# Refining a minibinder against a bacterial GNAT-family acetyltransferase

The target, a bacterial acetyltransferase of the GNAT family: MILTLPSVGSEDQIVEFYKENENFLAPWDPKKPDGFYTQEFWREKNLQAIREFENQKSLRLNIFLKSSNELIGMANFTGFERGPFQCCRLGYKLGQKFEGQGLMTEALEESIRYIFDELNFHRIEANYIPSNERSGNVLKRLGFTEHGVAENYLLIAGKWQDHVLTSKTNASWKDLN

The starting binder, 63 residues long: SRAEESLAFLDELVEEVKKEGEFTEHIQQYVESLRVRIREENMSPEEVRRSLRRFLAIESLGQ

The site combined the target's N-terminal stretch, M1 to S10, with a helix bearing L47, I50, R51, F53 and E54, and with nearby residues including F64, N69 and Y114. The binder met it through its second and third helices.

Every binding outcome here was computed from a predicted structure, and nothing was measured. Each variant was made from the best design so far, the current lead, and compared with it. Swaps always refer to binder residues.

## 1. Q63W

The binder's terminal Q63 only grazed target M1 and K66. Q63W was predicted to weaken affinity sharply, and the starting design remained the lead. The variant had no reliable pose, so no contacts could explain the loss.

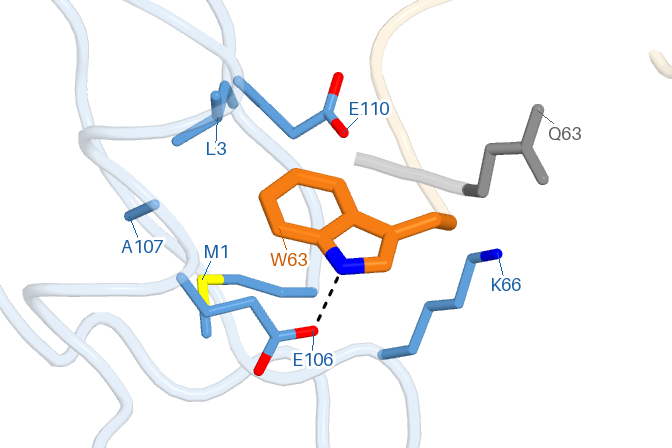
Q63W near target M1, L3 and K66, with the old side chain gray, the new one orange and target residues blue. Throughout, dashed lines are the polar contacts of just the one model drawn; the discussion ignores those that don't recur across predictions.

## 2. Y30T

Binder Y30, in helix 2, rested against target L5 and I50. The computed effect of Y30T was a reduction in binding, and the swap was dropped. Threonine merely brushed target S7. Although binder F55 picked up target I50, the short side chain probably could not replace the ring's coverage of this hydrophobic patch.

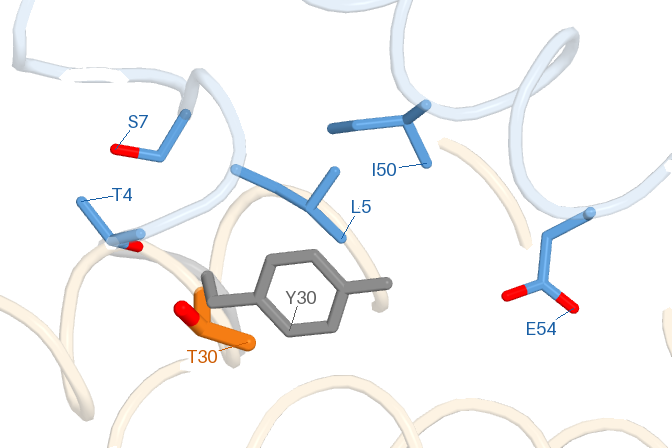
Y30T with target L5, S7 and I50.

## 3. I58M

Binder I58, in helix 3, packed against target L5, F53 and Y114. Carrying I58M, the modelled complex appeared less stable than the current lead, which stood. Methionine kept all three partners and added target T4 and L61, while binder Q29 lost target G9. More contacts did not help, perhaps because flexible methionine fitted less snugly than isoleucine.

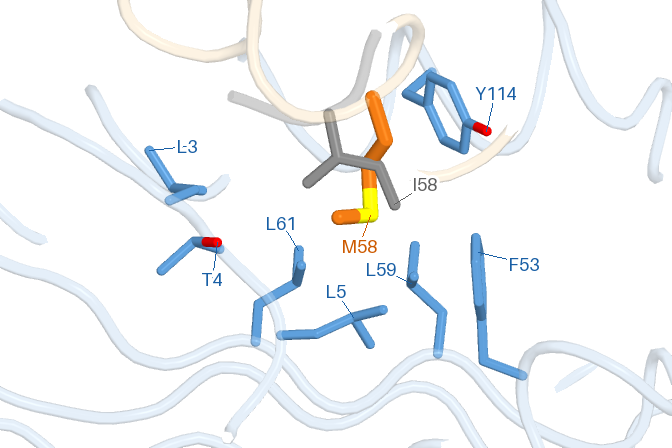
I58M among target T4, L5, F53, L61 and Y114.

## 4. Q29K

Binder Q29, in helix 2, lay against target G9 and hydrogen-bonded to its backbone. Under Q29K, the predicted interface became neither stronger nor weaker, and the lead was unchanged. Lysine, another long hydrogen-bond donor, reproduced both interactions, which may explain the tie. Elsewhere, binder E59 lost its bond to target T4.

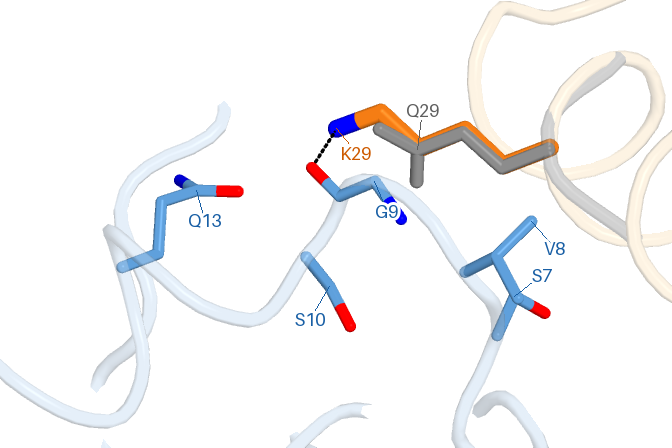
Q29K beside target S7, V8 and G9.

## 5. M43K

M43, in a binder loop, made only slight contact with target E54. The M43K variant was expected to bind about as well as the current lead and was not kept. Lysine hydrogen-bonded to target N55 and the pose shifted, with binder H26 trading target I2, F64 and N69 for S7. Gains and losses apparently balanced.

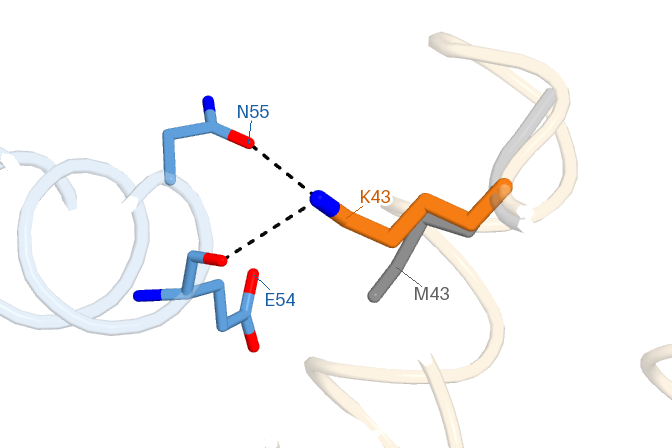
M43K near target E54 and N55, with the old binder laid onto the new pose.

## 6. H26I

Binder H26, in helix 2, packed against target I2 and F64 and hydrogen-bonded to N69. H26I greatly weakened predicted affinity and was discarded. No dependable pose emerged. Isoleucine has neither a flat ring nor a polar group, so it probably could not serve this mixed surface.

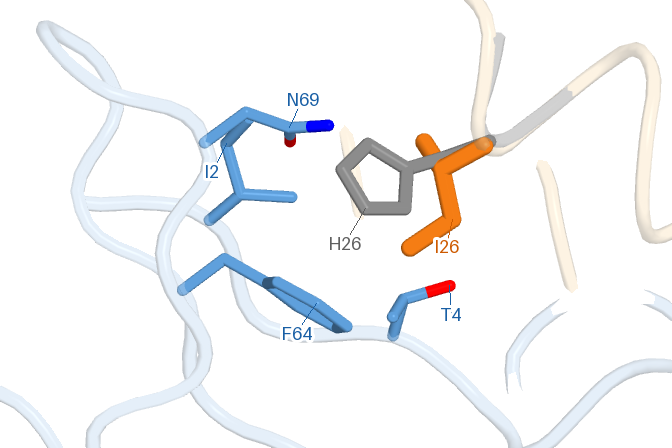
H26I near target I2, F64 and N69, with the variant laid onto the earlier design's pose.

## 7. I58V

I58V shortened the binder side chain that touched target L5, F53 and Y114. The effect on computed binding was a large reduction, so isoleucine stayed. Valine retained F53 and Y114 but no longer reached L5. Together with the methionine result, this suggested a pocket sensitive to both size and shape.

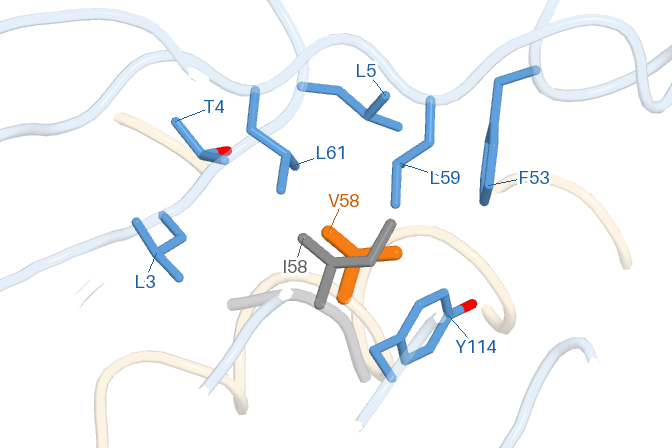
I58V among target L5, F53 and Y114.

## 8. Q29N

Q29N removed one methylene from the binder residue bonded to the backbone of target G9. With this swap, the modelled complex appeared more stable, and the variant became the current lead. Asparagine gave up the hydrogen bond but packed against both target V8 and G9, while binder Y30 gained target S7. A closer fit to this loop seemed to outweigh the lost bond.

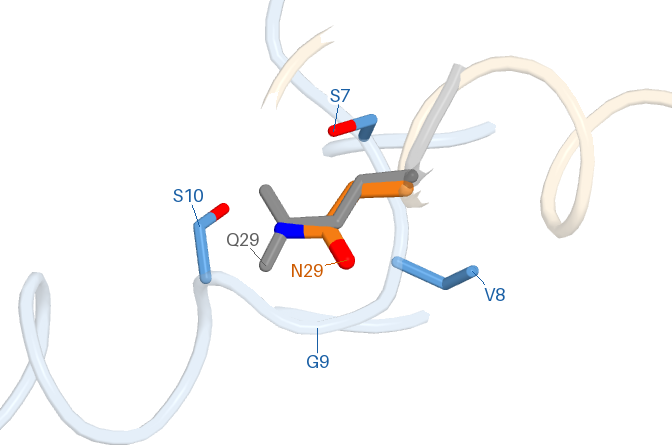
Q29N beside target S7, V8 and G9.

## 9. L61F

Binder L61, near the end of helix 3, leaned on target Y114. Under L61F, the predicted interface became much weaker, and the Q29N design kept the lead. Phenylalanine held Y114 and also touched target R113 and E118. The larger ring may have been poorly suited to these charged neighbors.

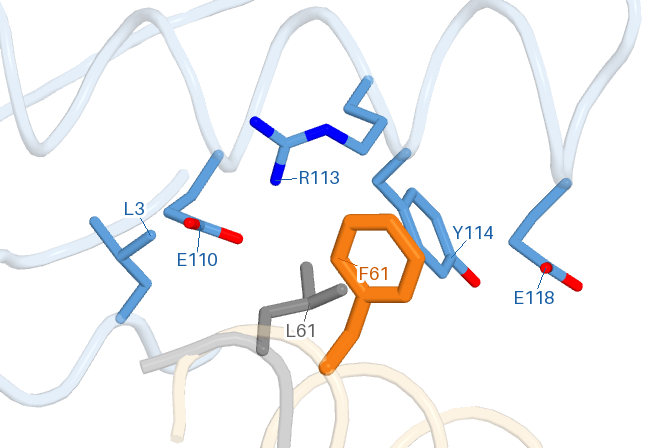
L61F with target R113, Y114 and E118.

## 10. E59D

Binder E59, in helix 3, hydrogen-bonded to target T4. Against the current lead, the E59D variant was predicted to bind far more weakly, and it was set aside. Aspartate only skimmed target I2, L3 and T4. It may have left a charge beside a largely hydrophobic strand without a hydrogen bond to compensate.

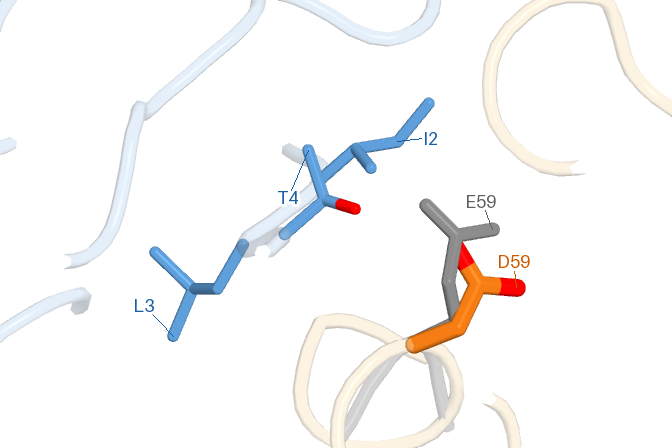
E59D beside target I2, L3 and T4.

## 11. S33V

Binder S33, in helix 2, touched target V8 and hydrogen-bonded to its backbone. S33V cut predicted affinity severely and was not retained. The variant could not be placed with confidence. Valine lacks the hydroxyl for that bond, and its branching may have crowded the target loop.

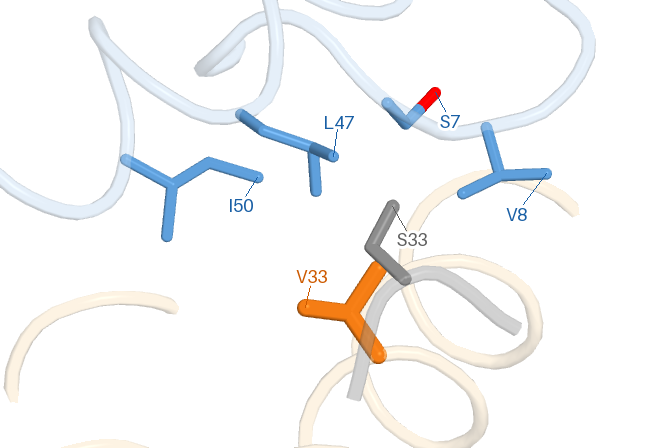
S33V near target S7, V8, L47 and I50.

## 12. H26R

H26R replaced the binder ring that contacted target I2, F64 and N69. Its computed effect was a steep fall in binding, leaving the lead in place. Arginine kept I2 and the bond to N69 but lost F64, and binder E25 lost its own bond to N69. As with isoleucine, the missing ring was a plausible cause.

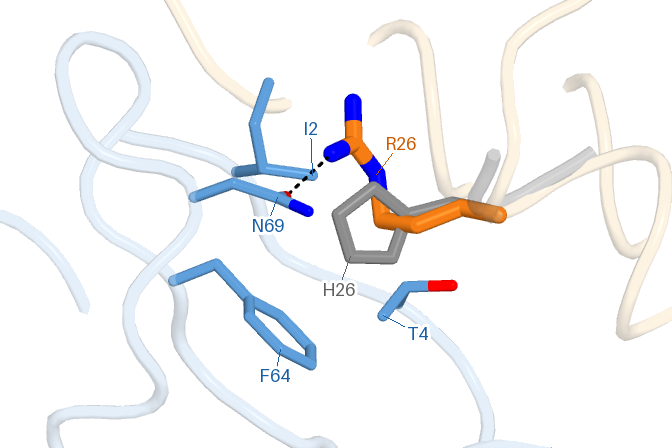
H26R with target I2, F64 and N69.

## 13. E25V

Binder E25, in helix 2, hydrogen-bonded to target N69. Carrying E25V, the modelled complex appeared about as stable as the current lead, and the swap was not adopted. Valine scarcely reached N69, while binder E40 gained a salt bridge to target R43. The original bond was probably worth little, or the new bridge offset its loss.

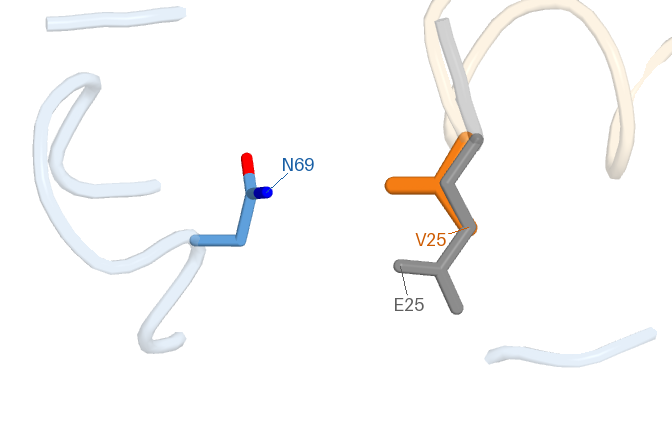
E25V beside target N69.

## 14. V36A

In the current lead, binder V36 on helix 2 lightly touched target R43 and L47. Under V36A, the computed interface became far weaker, so valine remained. Alanine made no lasting contact. Binder S33 also lost its bond to target V8, and binder R37 and I58 lost target I50 and L5, respectively. Valine may therefore have helped seat the whole binder.

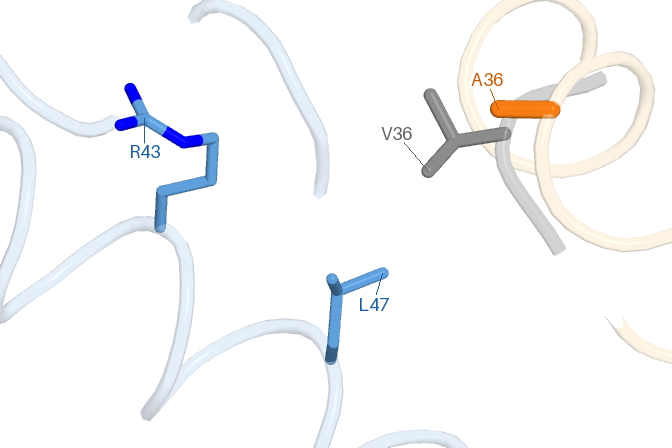
V36A near target R43 and L47.

## 15. N29V

Binder N29 packed against target V8 and G9. The N29V variant was expected to bind much more weakly than the current lead and was dropped. It yielded no trustworthy pose. Glutamine, lysine and asparagine had all been accommodated, suggesting that this loop preferred a polar side chain without branching next to the backbone.

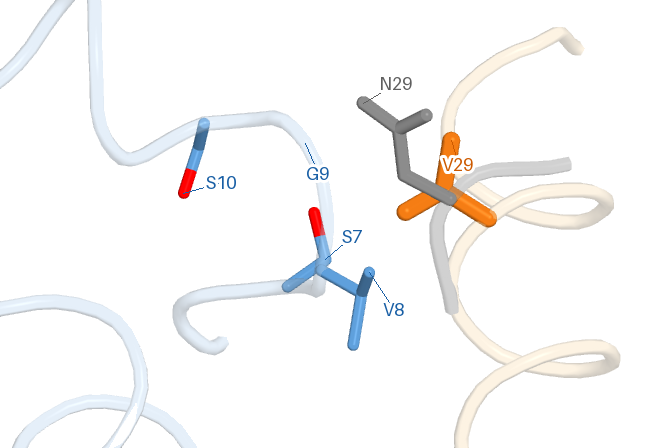
N29V beside target V8 and G9.

## 16. E40W

Binder E40, in helix 2, was in marginal contact with target R43 and R51. E40W markedly weakened predicted affinity, and the lead held. Tryptophan only brushed target L47, and binder Y30 lost target S7. The swap probably gave up an attraction to the two arginines for almost no packing.

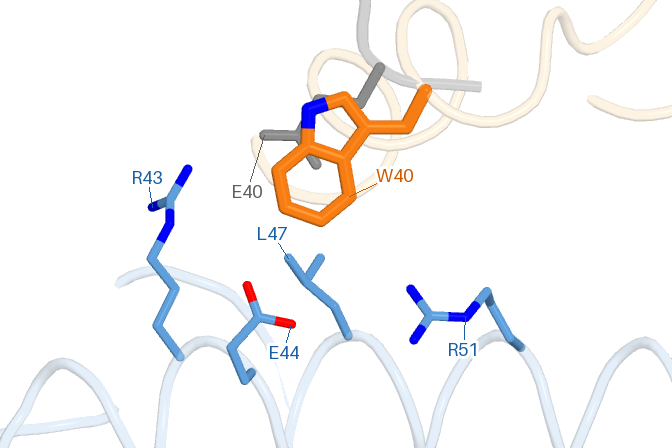
E40W near target R43, L47 and R51.

## 17. E40L

E40L put leucine in place of the same binder glutamate near target R43 and R51. The effect on modelled binding was a large reduction, and glutamate was kept. Leucine found no consistent partner, and binder Y30 again lost target S7, though it bonded to target E54. Similar outcomes from two different hydrophobic residues pointed to the lost negative charge.

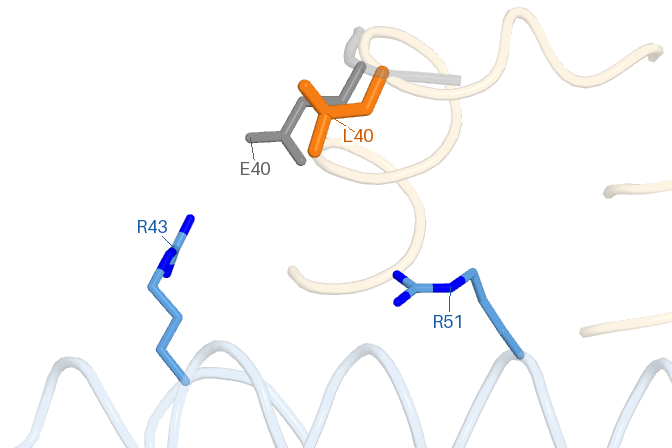
E40L near target R43 and R51.

## 18. S33Y

S33Y enlarged the binder residue bonded to the backbone of target V8. The predicted complex appeared far less stable than the current lead, which was retained. Tyrosine packed against target V8, L47 and I50, and binder N29 took over the backbone bond. However, binder Y30 lost target L5 and S7, and binder R37 lost target I50. The ring seemed to displace its neighbors, consistent with a space too tight even for valine.

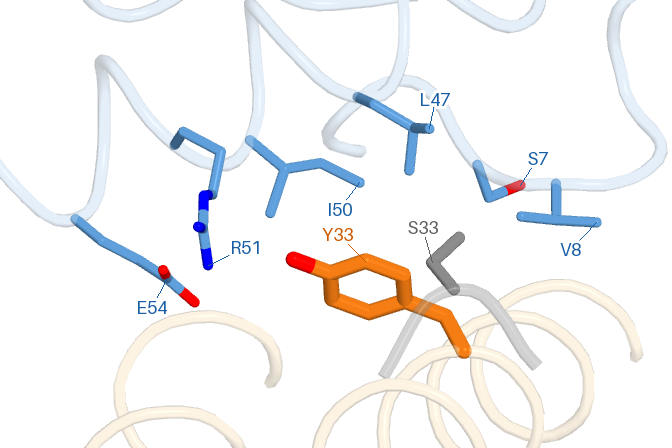
S33Y among target V8, L47 and I50.

## 19. E59L

E59L replaced the binder glutamate that hydrogen-bonded to target T4. Under this swap, the predicted interface became stronger, and the variant took the lead. Leucine made only glancing contact with target I2, L3 and T4, while binder I58 gained packing against T4. Aspartate had touched the same residues just as lightly, so leucine's own contacts did not explain the gain. Removing charge beside the strand, or leucine's preference for helices, may have helped.

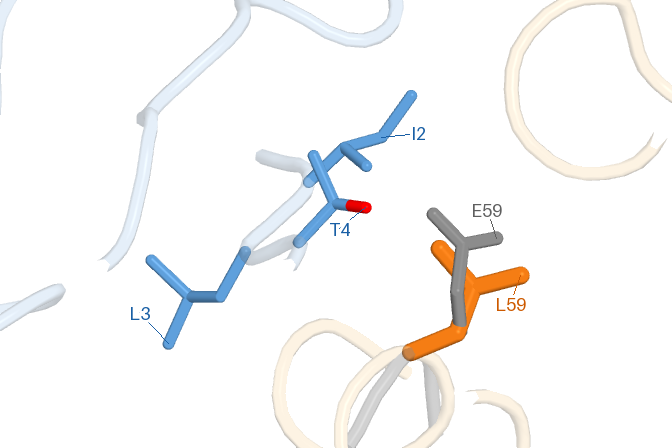
E59L beside target I2, L3 and T4.

## The final design

The best design carried Q29N + E59L. It had a confidently modelled interface and was predicted to bind far better than the start.

Its sequence: SRAEESLAFLDELVEEVKKEGEFTEHIQNYVESLRVRIREENMSPEEVRRSLRRFLAILSLGQ

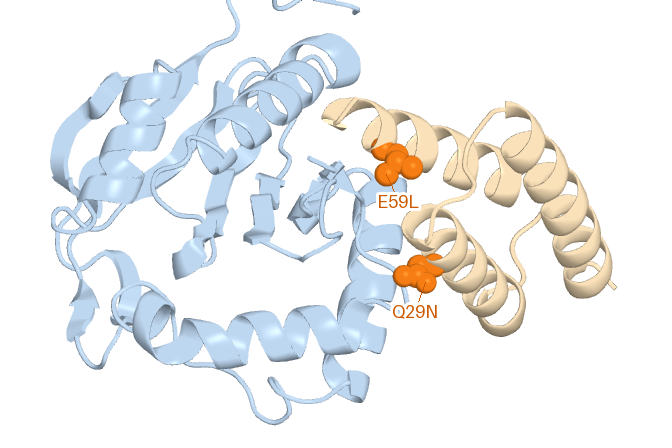
The final complex, with the target pale blue, the binder pale orange and the side chains that differ from the start as orange spheres.

## What this target wants from a binder

The predictions favored a closely fitted hydrophobic center: binder Y30 over target L5 and I50, binder V36 by target L47, binder I58 against target F53 and Y114, and binder L61 against target L3 and Y114. Smaller residues at 30, 36 and 58 fared worse, as did methionine at 58 and phenylalanine at 61.

Along the target's S7 to G9 loop, they favored compact polar residues, with serine at binder position 33 and asparagine at 29. Histidine suited position 26, where it combined ring packing with a hydrogen bond. Position 40 favored glutamate, which formed a salt bridge with target R51 in the final model, whereas position 59 favored uncharged leucine. Positions 25 and 43 each tolerated the one swap tried.

The predictions argued against valine at 29 or 33, tyrosine at 33, hydrophobic residues at 40, aspartate at 59 and tryptophan at 63. Overall, they favored side chains that fitted their surroundings over those that simply touched more of the target.